# Nanobody mutations against 5-hydroxyisourate hydrolase

Target, 5-hydroxyisourate hydrolase from Actinomycetota: MSLSTHVLDTTSGRPAQGVPVALDRLGPQGWEPVAEGMTDDDGRISGWHADRGRHRLRFEVPRSFFPEVSIVFDAPGEGHLHIPLLLSNFGYTTYRGS

Starting nanobody, numbered sequentially along its chain: QVQLVESGGGVVQPGRSLRLSCAASGFILRYFSMGWYRQAPGKQRELVASIRGFPGETYYADSVKGRFTISRDNSKNTMYLQMNSLKPEDTAVYYCAKLQIQSGSTTYDVWGQGTQVTVSS

In silico complex, binder last:
């Protein structure tokens, strides 16, 4: 299935470009790398692939109170999966979007 | 333009230490997975150690675990390989590489030109 994310700084209302992101899949030997990259000028990563199973998205946000954000989710294996990260000064929000 | 330059190789006696450096230009090193590889004469190039761009997980070949340490200095955009307790079997040309991980596969984006390490008595 295809996977995308979007990082938005809700304090400024602007996308967060250049945010390092890693995608892992849980395998028999632990977390295995699937993809890595940085958010583009619009704060987005798209076109990644996630098979059915447990995955982890990890974000590096060095100027945040939360310098590392880790989101574990179960990929259904079909369709499209959008998992954005909304950052604020002392909080963050993630959800399954469309 | 993306470029990697290795340095720090030399000739040393068994049991001694060397520190290799890999200076990166044209990209921010800490955002990408990086690796050290080595190639002895007549042998295939092999992975020695790697460090994931984020969050910096490290991996080592069994032959170097406990003796070699990969690290980086983000302020200098430089990766290092600290090589302790060197053995004659570590003699090789050492290369740094910028890696790319997609769909669970690792490919090699850029290689340095290599630095020679010779361990002999």
């Amino acid at each position: 299935m295809s996977l995308s994310t979007h990082v938005l700084d809700t304090t400024s209302g602007r996308p967060a470009q250049g945010v390092p992101v890693a995608l892992d899949r849980l395998g028999p030997q632990g977390w295995e790398p699937v993809a890595e990259g940085m958010t583009d000028d619009d704060g987005r990563i798209s076109g990644w692939h996630a098979d059915r199973g447990r995955h982890r998205l990890r974000f590096e946000v060095p100027r945040s109170f939360f310098p590392e954000v880790s989101i574990v989710f179960d990929a259904p294996g079909e369709g499209h999966l959008h998992i954005p990260l909304l950052l604020s000064n002392f909080g963050y929000t993630t959800y399954r979007g469309s | 333009q993306v470029q990697l330059v290795e340095s720090g190789g030399g000739v040393v006696q068994p049991g001694r230490s060397l520190r290799l450096s890999c200076a990166a230009s044209g990209f921010i090193l800490r955002y990408f997975s990086m690796g050290w590889y080595r190639q002895a004469p007549g042998k295939q190039r092999e992975l020695v150690a790697s460090i994931r761009g984020f969050p910096g997980e490290t991996y080592y070949a069994d032959s170097v675990k406990g003796r070699f340490t990969i690290s980086r200095d983000n302020s200098k955009n430089t990766m290092y390989l600290q090589m302790n307790s060197l053995k004659p079997e570590d003699t090789a040309v050492y290369y740094c590489a910028k890696l790319q991980i997609q769909s669970g596969s690792t490919t090699y984006d850029v290689w340095g030109q290599g630095t020679q390490v010779t361990v002999s008595s």

All structures and binding effects described here were predicted by computation, not measured in a laboratory.

## Trial 1: Y31L and F54K

Y31L in CDR1 and F54K in CDR2 were together predicted to impair binding relative to the starting design, which remained the template (the best design so far). Two aromatic rings gave way to an aliphatic side chain and a positive charge. Neither design could be placed reliably on the target, so contacts could not explain the loss.

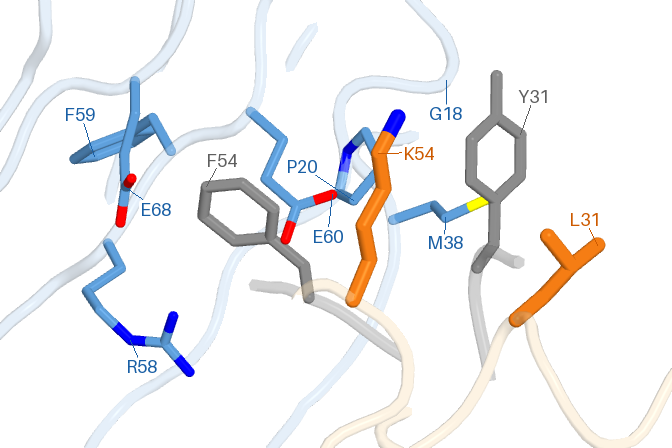
F54K and Y31L are shown with target P20, M38, R58, F59, E60 and E68, with old side chains gray, new ones orange and target residues blue. Here and below, any dashes link polar atoms that lie close in one sampled model; the text follows the consensus of the predictions, so the two can differ.

## Trial 2: Q102L

Q102L, in CDR3, was predicted to be harmless but no real help. Leucine replaced a polar amide and rested against target W48, a reasonable partner for a hydrophobic side chain. A plausible contact was not enough, however, and the template stayed as it was.

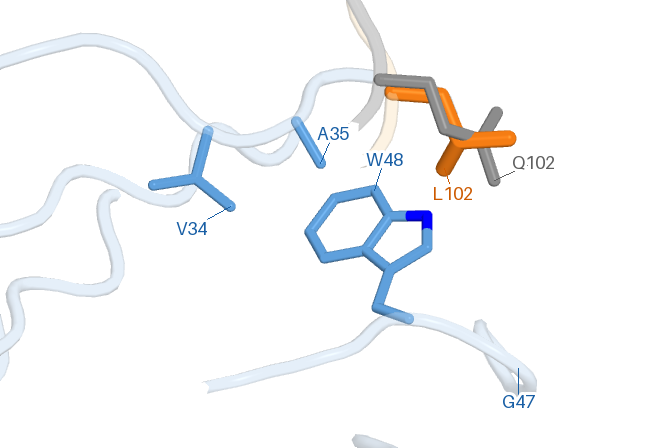
Q102L is shown with target V34, A35, G47 and W48.

## Trial 3: R52Y and Q102L

Combining R52Y in CDR2 with Q102L came out behind in the prediction, and the pair was dropped. There was no dependable binding geometry to inspect. Since Q102L alone had been neutral, the likely cause was the exchange of a flexible, positive arginine for an uncharged aromatic ring.

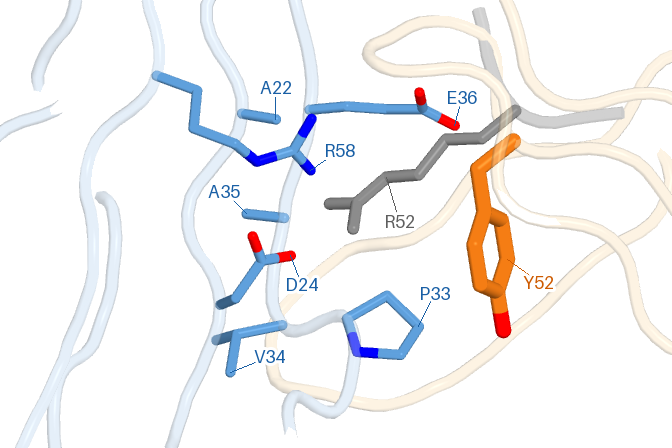
R52Y is shown with target D24, P33, A35, E36 and R58.

## Trial 4: F32P and Q102I

With F32P in CDR1 and Q102I in CDR3, the modelled interaction stayed about the same. The proline only grazed target E36, and the isoleucine just reached target V34. Such marginal contacts probably buried little surface, and neither mutation was kept.

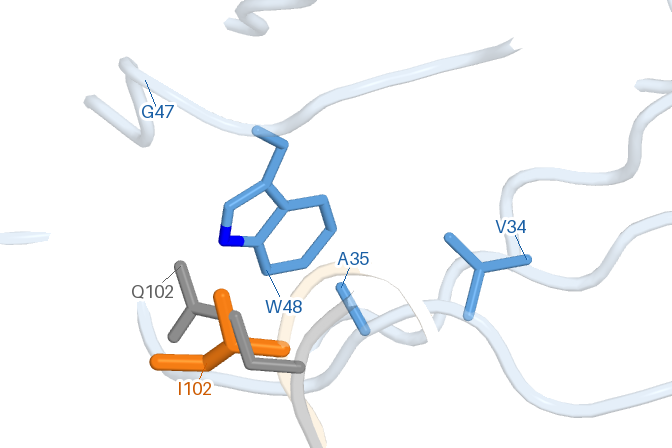
Q102I is shown with target V34, A35, G47 and W48.

## Trial 5: P55D

The CDR2 mutation P55D was expected to reduce affinity and was set aside. It removed proline's restraint on the backbone and added a negative charge, which is costly to bury. Without a reliable model of either complex, the cause remained open.

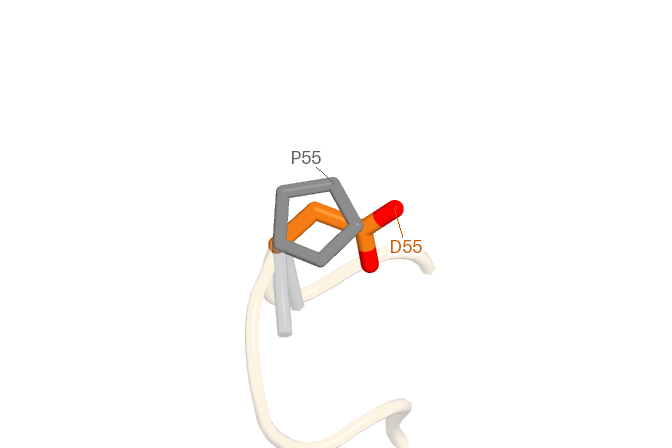
P55D is shown with the old binder laid onto the new pose and no target residue near enough to draw.

## Trial 6: F54R

F54R, in CDR2, was predicted to be harmful, leaving the template unchanged. No trustworthy contacts were available to explain this. Together with the lysine of trial 1, it suggested that binder position 54 was a poor place for a long, positive side chain, although only this trial isolated the effect.

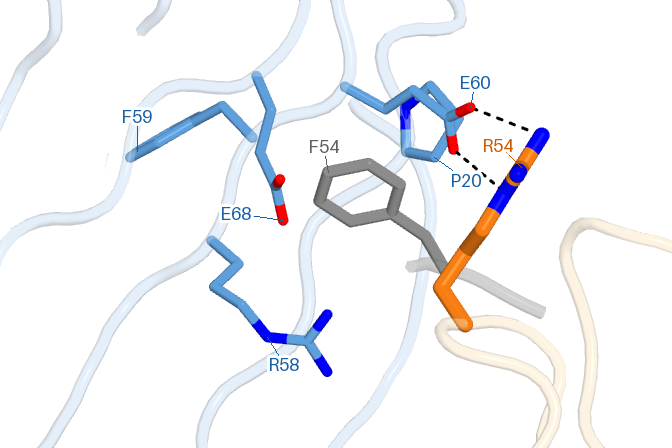
F54R is shown with target P20, R58, F59, E60 and E68.

## Trial 7: I28T and G104L

The modelled interaction got weaker with I28T in CDR1 and G104L in CDR3, and both were discarded. One made a side chain smaller and more polar, while the other put hydrophobic bulk on a flexible glycine. The binder's placement was still uncertain, and neither mutation could be singled out.

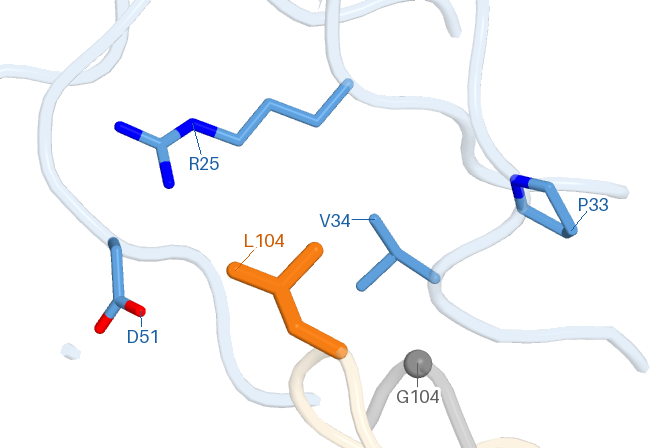
G104L is shown with target R25, P33, V34 and D51.

## Trial 8: G104Y

G104Y, in CDR3, was predicted to improve binding, and this variant became the template. Whereas the glycine design had no well-defined position on the target, the tyrosine lay against target R25, V34 and D51. It formed hydrogen bonds to target H55 and the backbone of target D51, and its own backbone paired with that of target V34.

Tyrosine offers both a broad ring for packing and a hydroxyl for hydrogen bonding. That combination probably suited this partly polar site, where target strands meet a loop, and helped anchor CDR3.

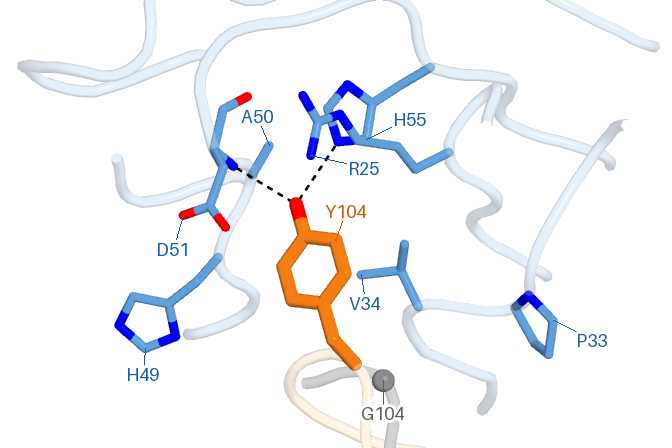
G104Y is shown with target R25, V34, D51 and H55.

## Trial 9: I101Y and Q102V

The CDR3 pair I101Y and Q102V came out far behind the new template in the prediction. In the template, binder I101 lay along target P33, V34, A35 and E36, with a main-chain hydrogen bond to E36. Binder Q102 only brushed target V34, A35, G47 and W48.

The variant lost this defined arrangement and was rejected. An oversized ring at the closely packed position 101 was a plausible cause, though the valine may have contributed.

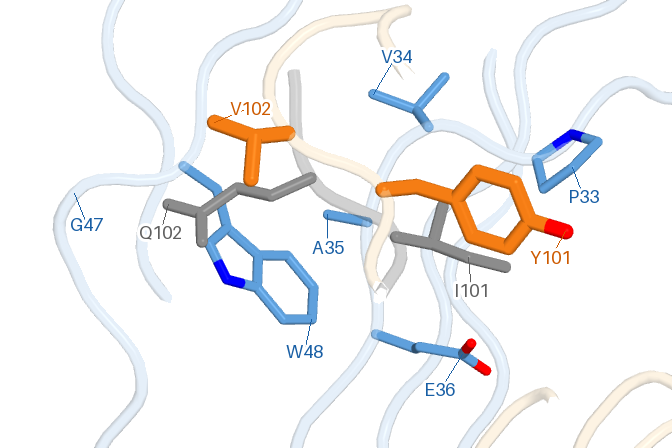
I101Y and Q102V are shown with target P33, V34, A35, E36, G47 and W48.

## Trial 10: R30D and L99F

R30D in CDR1 with L99F in CDR3 was expected to reduce affinity sharply, so neither was retained. Binder R30 had formed a salt bridge with target E60, whereas binder L99 had no consistent target contact. The variant could not be placed with confidence.

Aspartate would turn an attraction to E60 into a repulsion. Still, the larger phenylalanine could also have disturbed the shape of CDR3 without touching the target.

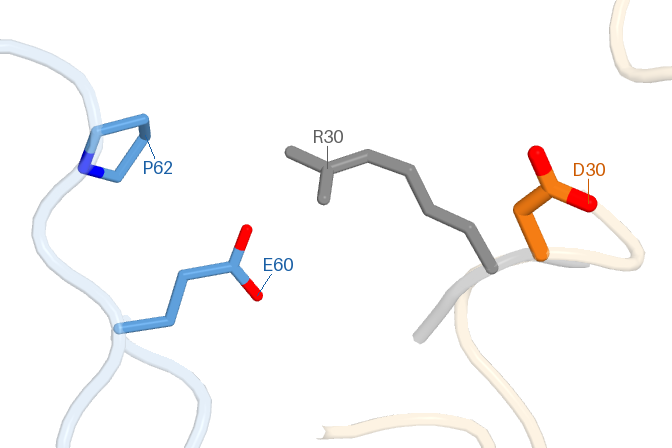
R30D is shown with target E60 and P62.

## Trial 11: Y104P

Y104P, in CDR3, was predicted to be very harmful, and the tyrosine stayed. Its contacts with target R25, V34, D51 and H55 gave way to an unreliable complex. Proline lacks the aromatic ring, the hydroxyl and a backbone NH, so it probably compromised both the side-chain contacts and the main-chain pairing with target V34.

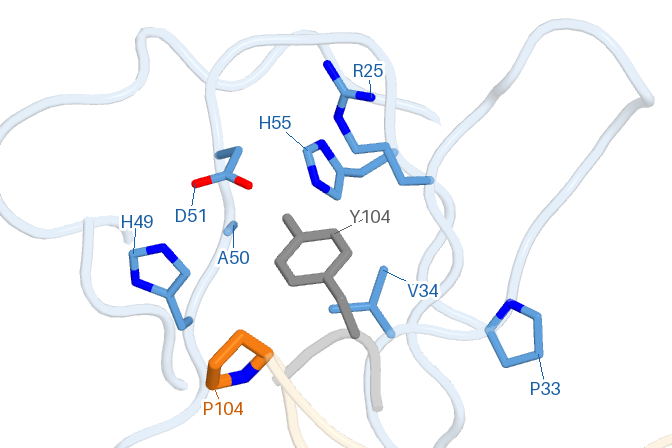
Y104P is shown with target R25, V34, D51 and H55.

## Trial 12: R52K and S103T

The modelled interaction got much weaker with R52K in CDR2 and S103T in CDR3, and the template was kept. Binder R52 had formed salt bridges with target D24 and E36 and leaned on target P33, despite the nearby positive charge of target R58. Binder S103 had shared a backbone hydrogen bond with target V34. The variant had no dependable placement.

Lysine keeps the charge but lacks arginine's broad guanidinium group, which may have been needed to span both acids. Threonine's extra branch could also have crowded the paired backbones. Substitutions that look conservative need not behave that way.

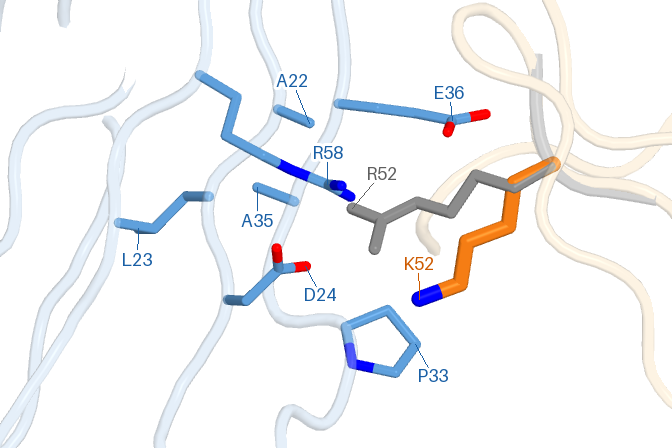
R52K is shown laid onto the earlier design's pose, with target D24, P33, E36 and R58.

## Trial 13: I101N

I101N, in CDR3, was predicted to impair binding severely and was not kept. Isoleucine had covered the target strand from P33 to E36, while the asparagine variant found no clear position. Because the two residues are similar in size, the loss suggested that hydrophobic character mattered. Isoleucine's preference for an extended backbone may also have supported the pairing with target E36.

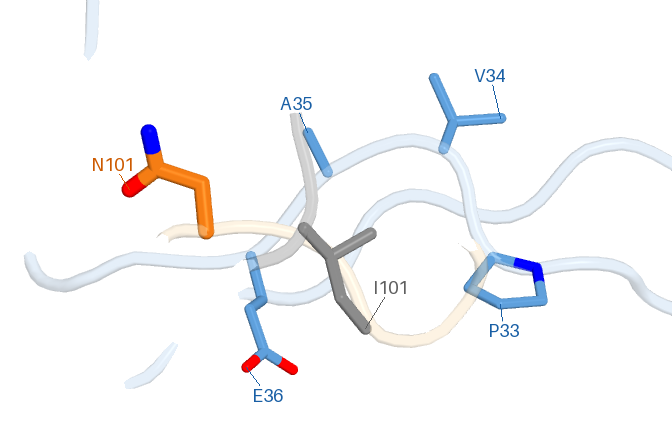
I101N is shown laid onto the earlier design's pose, with target P33, V34, A35 and E36.

## Trial 14: P55G and S103N

P55G in CDR2 and S103N in CDR3 came out ahead in the prediction, and both entered the template. Asparagine preserved serine's backbone hydrogen bond to target V34 and added packing against target H49. Glycine only skimmed target R58, where proline had packed, but the neighbouring binder F54 gained contact with target A22.

The benefit could have come from asparagine's longer reach, from a more flexible CDR2 settling onto the target, or from both.

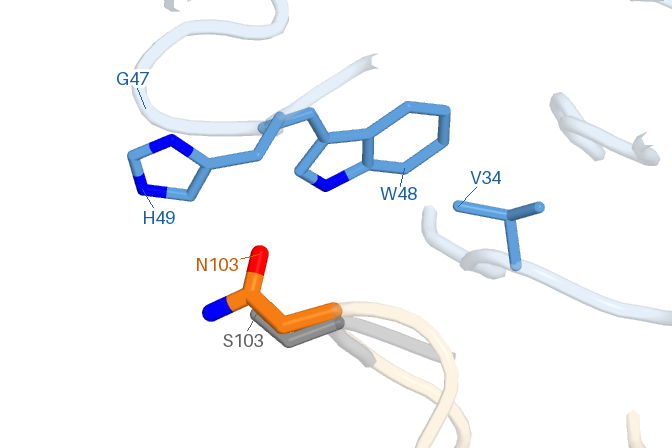
S103N is shown with target V34, G47, W48 and H49.

## Trial 15: F54V and Q102L

F54V in CDR2 with Q102L in CDR3 was expected to enhance affinity, and both were carried forward. Phenylalanine had contacted target P20, A22, R58, F59 and E60. The smaller valine retained P20, A22 and R58, and its backbone gained a hydrogen bond to R58. Leucine, like the glutamine before it, lightly touched target V34, A35 and W48, while binder N103 gained a hydrogen bond to target H49.

A better fit of the loops may have outweighed the lost aromatic packing. Q102L had been neutral in trial 2, but on a different template, so the credit could not be assigned to F54V alone.

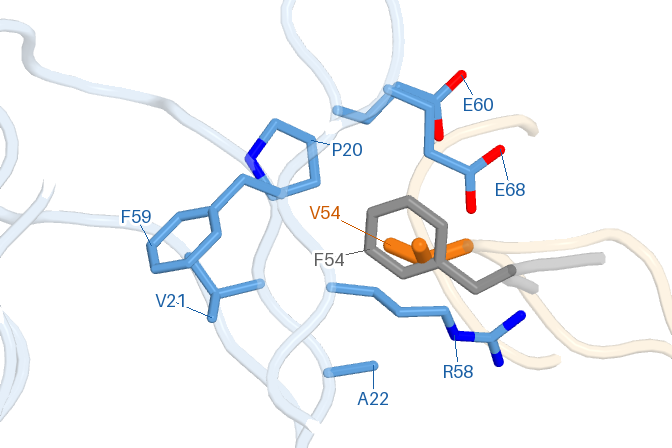
F54V is shown with target P20, A22, R58, F59 and E60.

## Trial 16: G55W

With G55W in CDR2, the modelled interaction got stronger, and the mutation was kept. Glycine had scarcely reached target R58, whereas tryptophan spread across target V21, A22, R58, F59, E60 and E68. Its large, flat ring probably suited a sheet surface made of nonpolar residues and the aliphatic stems of charged ones.

Other contacts shifted too. Binder R52 gained a hydrogen bond to the backbone of target A35, while binder F32 lost its packing against target M38. Binder V54 gave up its contact with target A22 and its hydrogen bond to target R58. The gains apparently outweighed these losses.

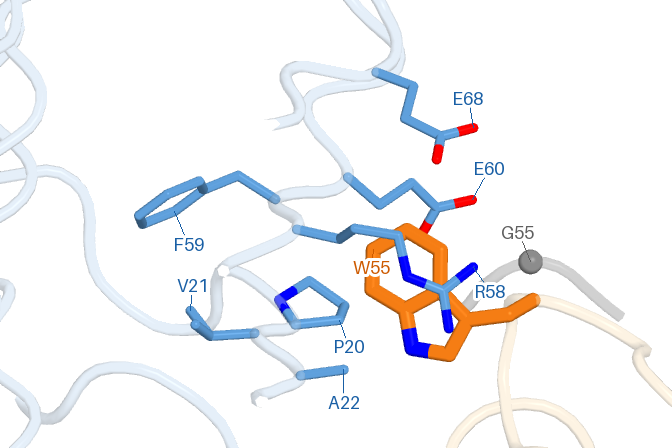
G55W is shown with target V21, A22, R58, F59, E60 and E68.

## The final design

The best design overall came from trial 16 and differed from the start by F54V, P55W, Q102L, S103N and G104Y. It came out far ahead of the start in the prediction, with a confidently modelled interface.

Final sequence: QVQLVESGGGVVQPGRSLRLSCAASGFILRYFSMGWYRQAPGKQRELVASIRGVWGETYYADSVKGRFTISRDNSKNTMYLQMNSLKPEDTAVYYCAKLQILNYSTTYDVWGQGTQVTVSS

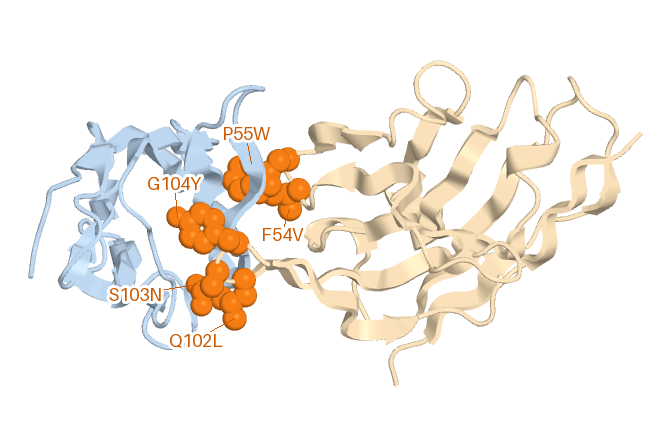
The final complex is shown with the target pale blue, the binder pale orange and the side chains that differ from the start as orange spheres.

## What this target wants from a binder

The predictions favored a CDR3 that ran along the target strand from P33 to E36, with backbone hydrogen bonds from binder positions 101, 103 and 104. Hydrophobic isoleucine suited position 101, and tyrosine at 104 supplied both packing and hydrogen bonds. Binder L102 and N103 met the target loop at W48 and H49, although neither showed a benefit in isolation.

In CDR2, the predictions favored arginine at 52, facing target D24 and E36, and a broad aromatic ring at 55, with a compact hydrophobic residue accommodated at 54. Salt bridges from binder R30 to target E60 and from binder E57 to target R58 completed the charge pairing. Binder Y31 packed against target M38, and binder S33 hydrogen-bonded to target E36.

Single mutations argued against arginine at binder position 54, aspartate at 55, asparagine at 101 and proline at 104. With less certainty, paired mutations argued against reversing the charge at 30, replacing arginine at 52 even with lysine, and placing a bulky ring at 101.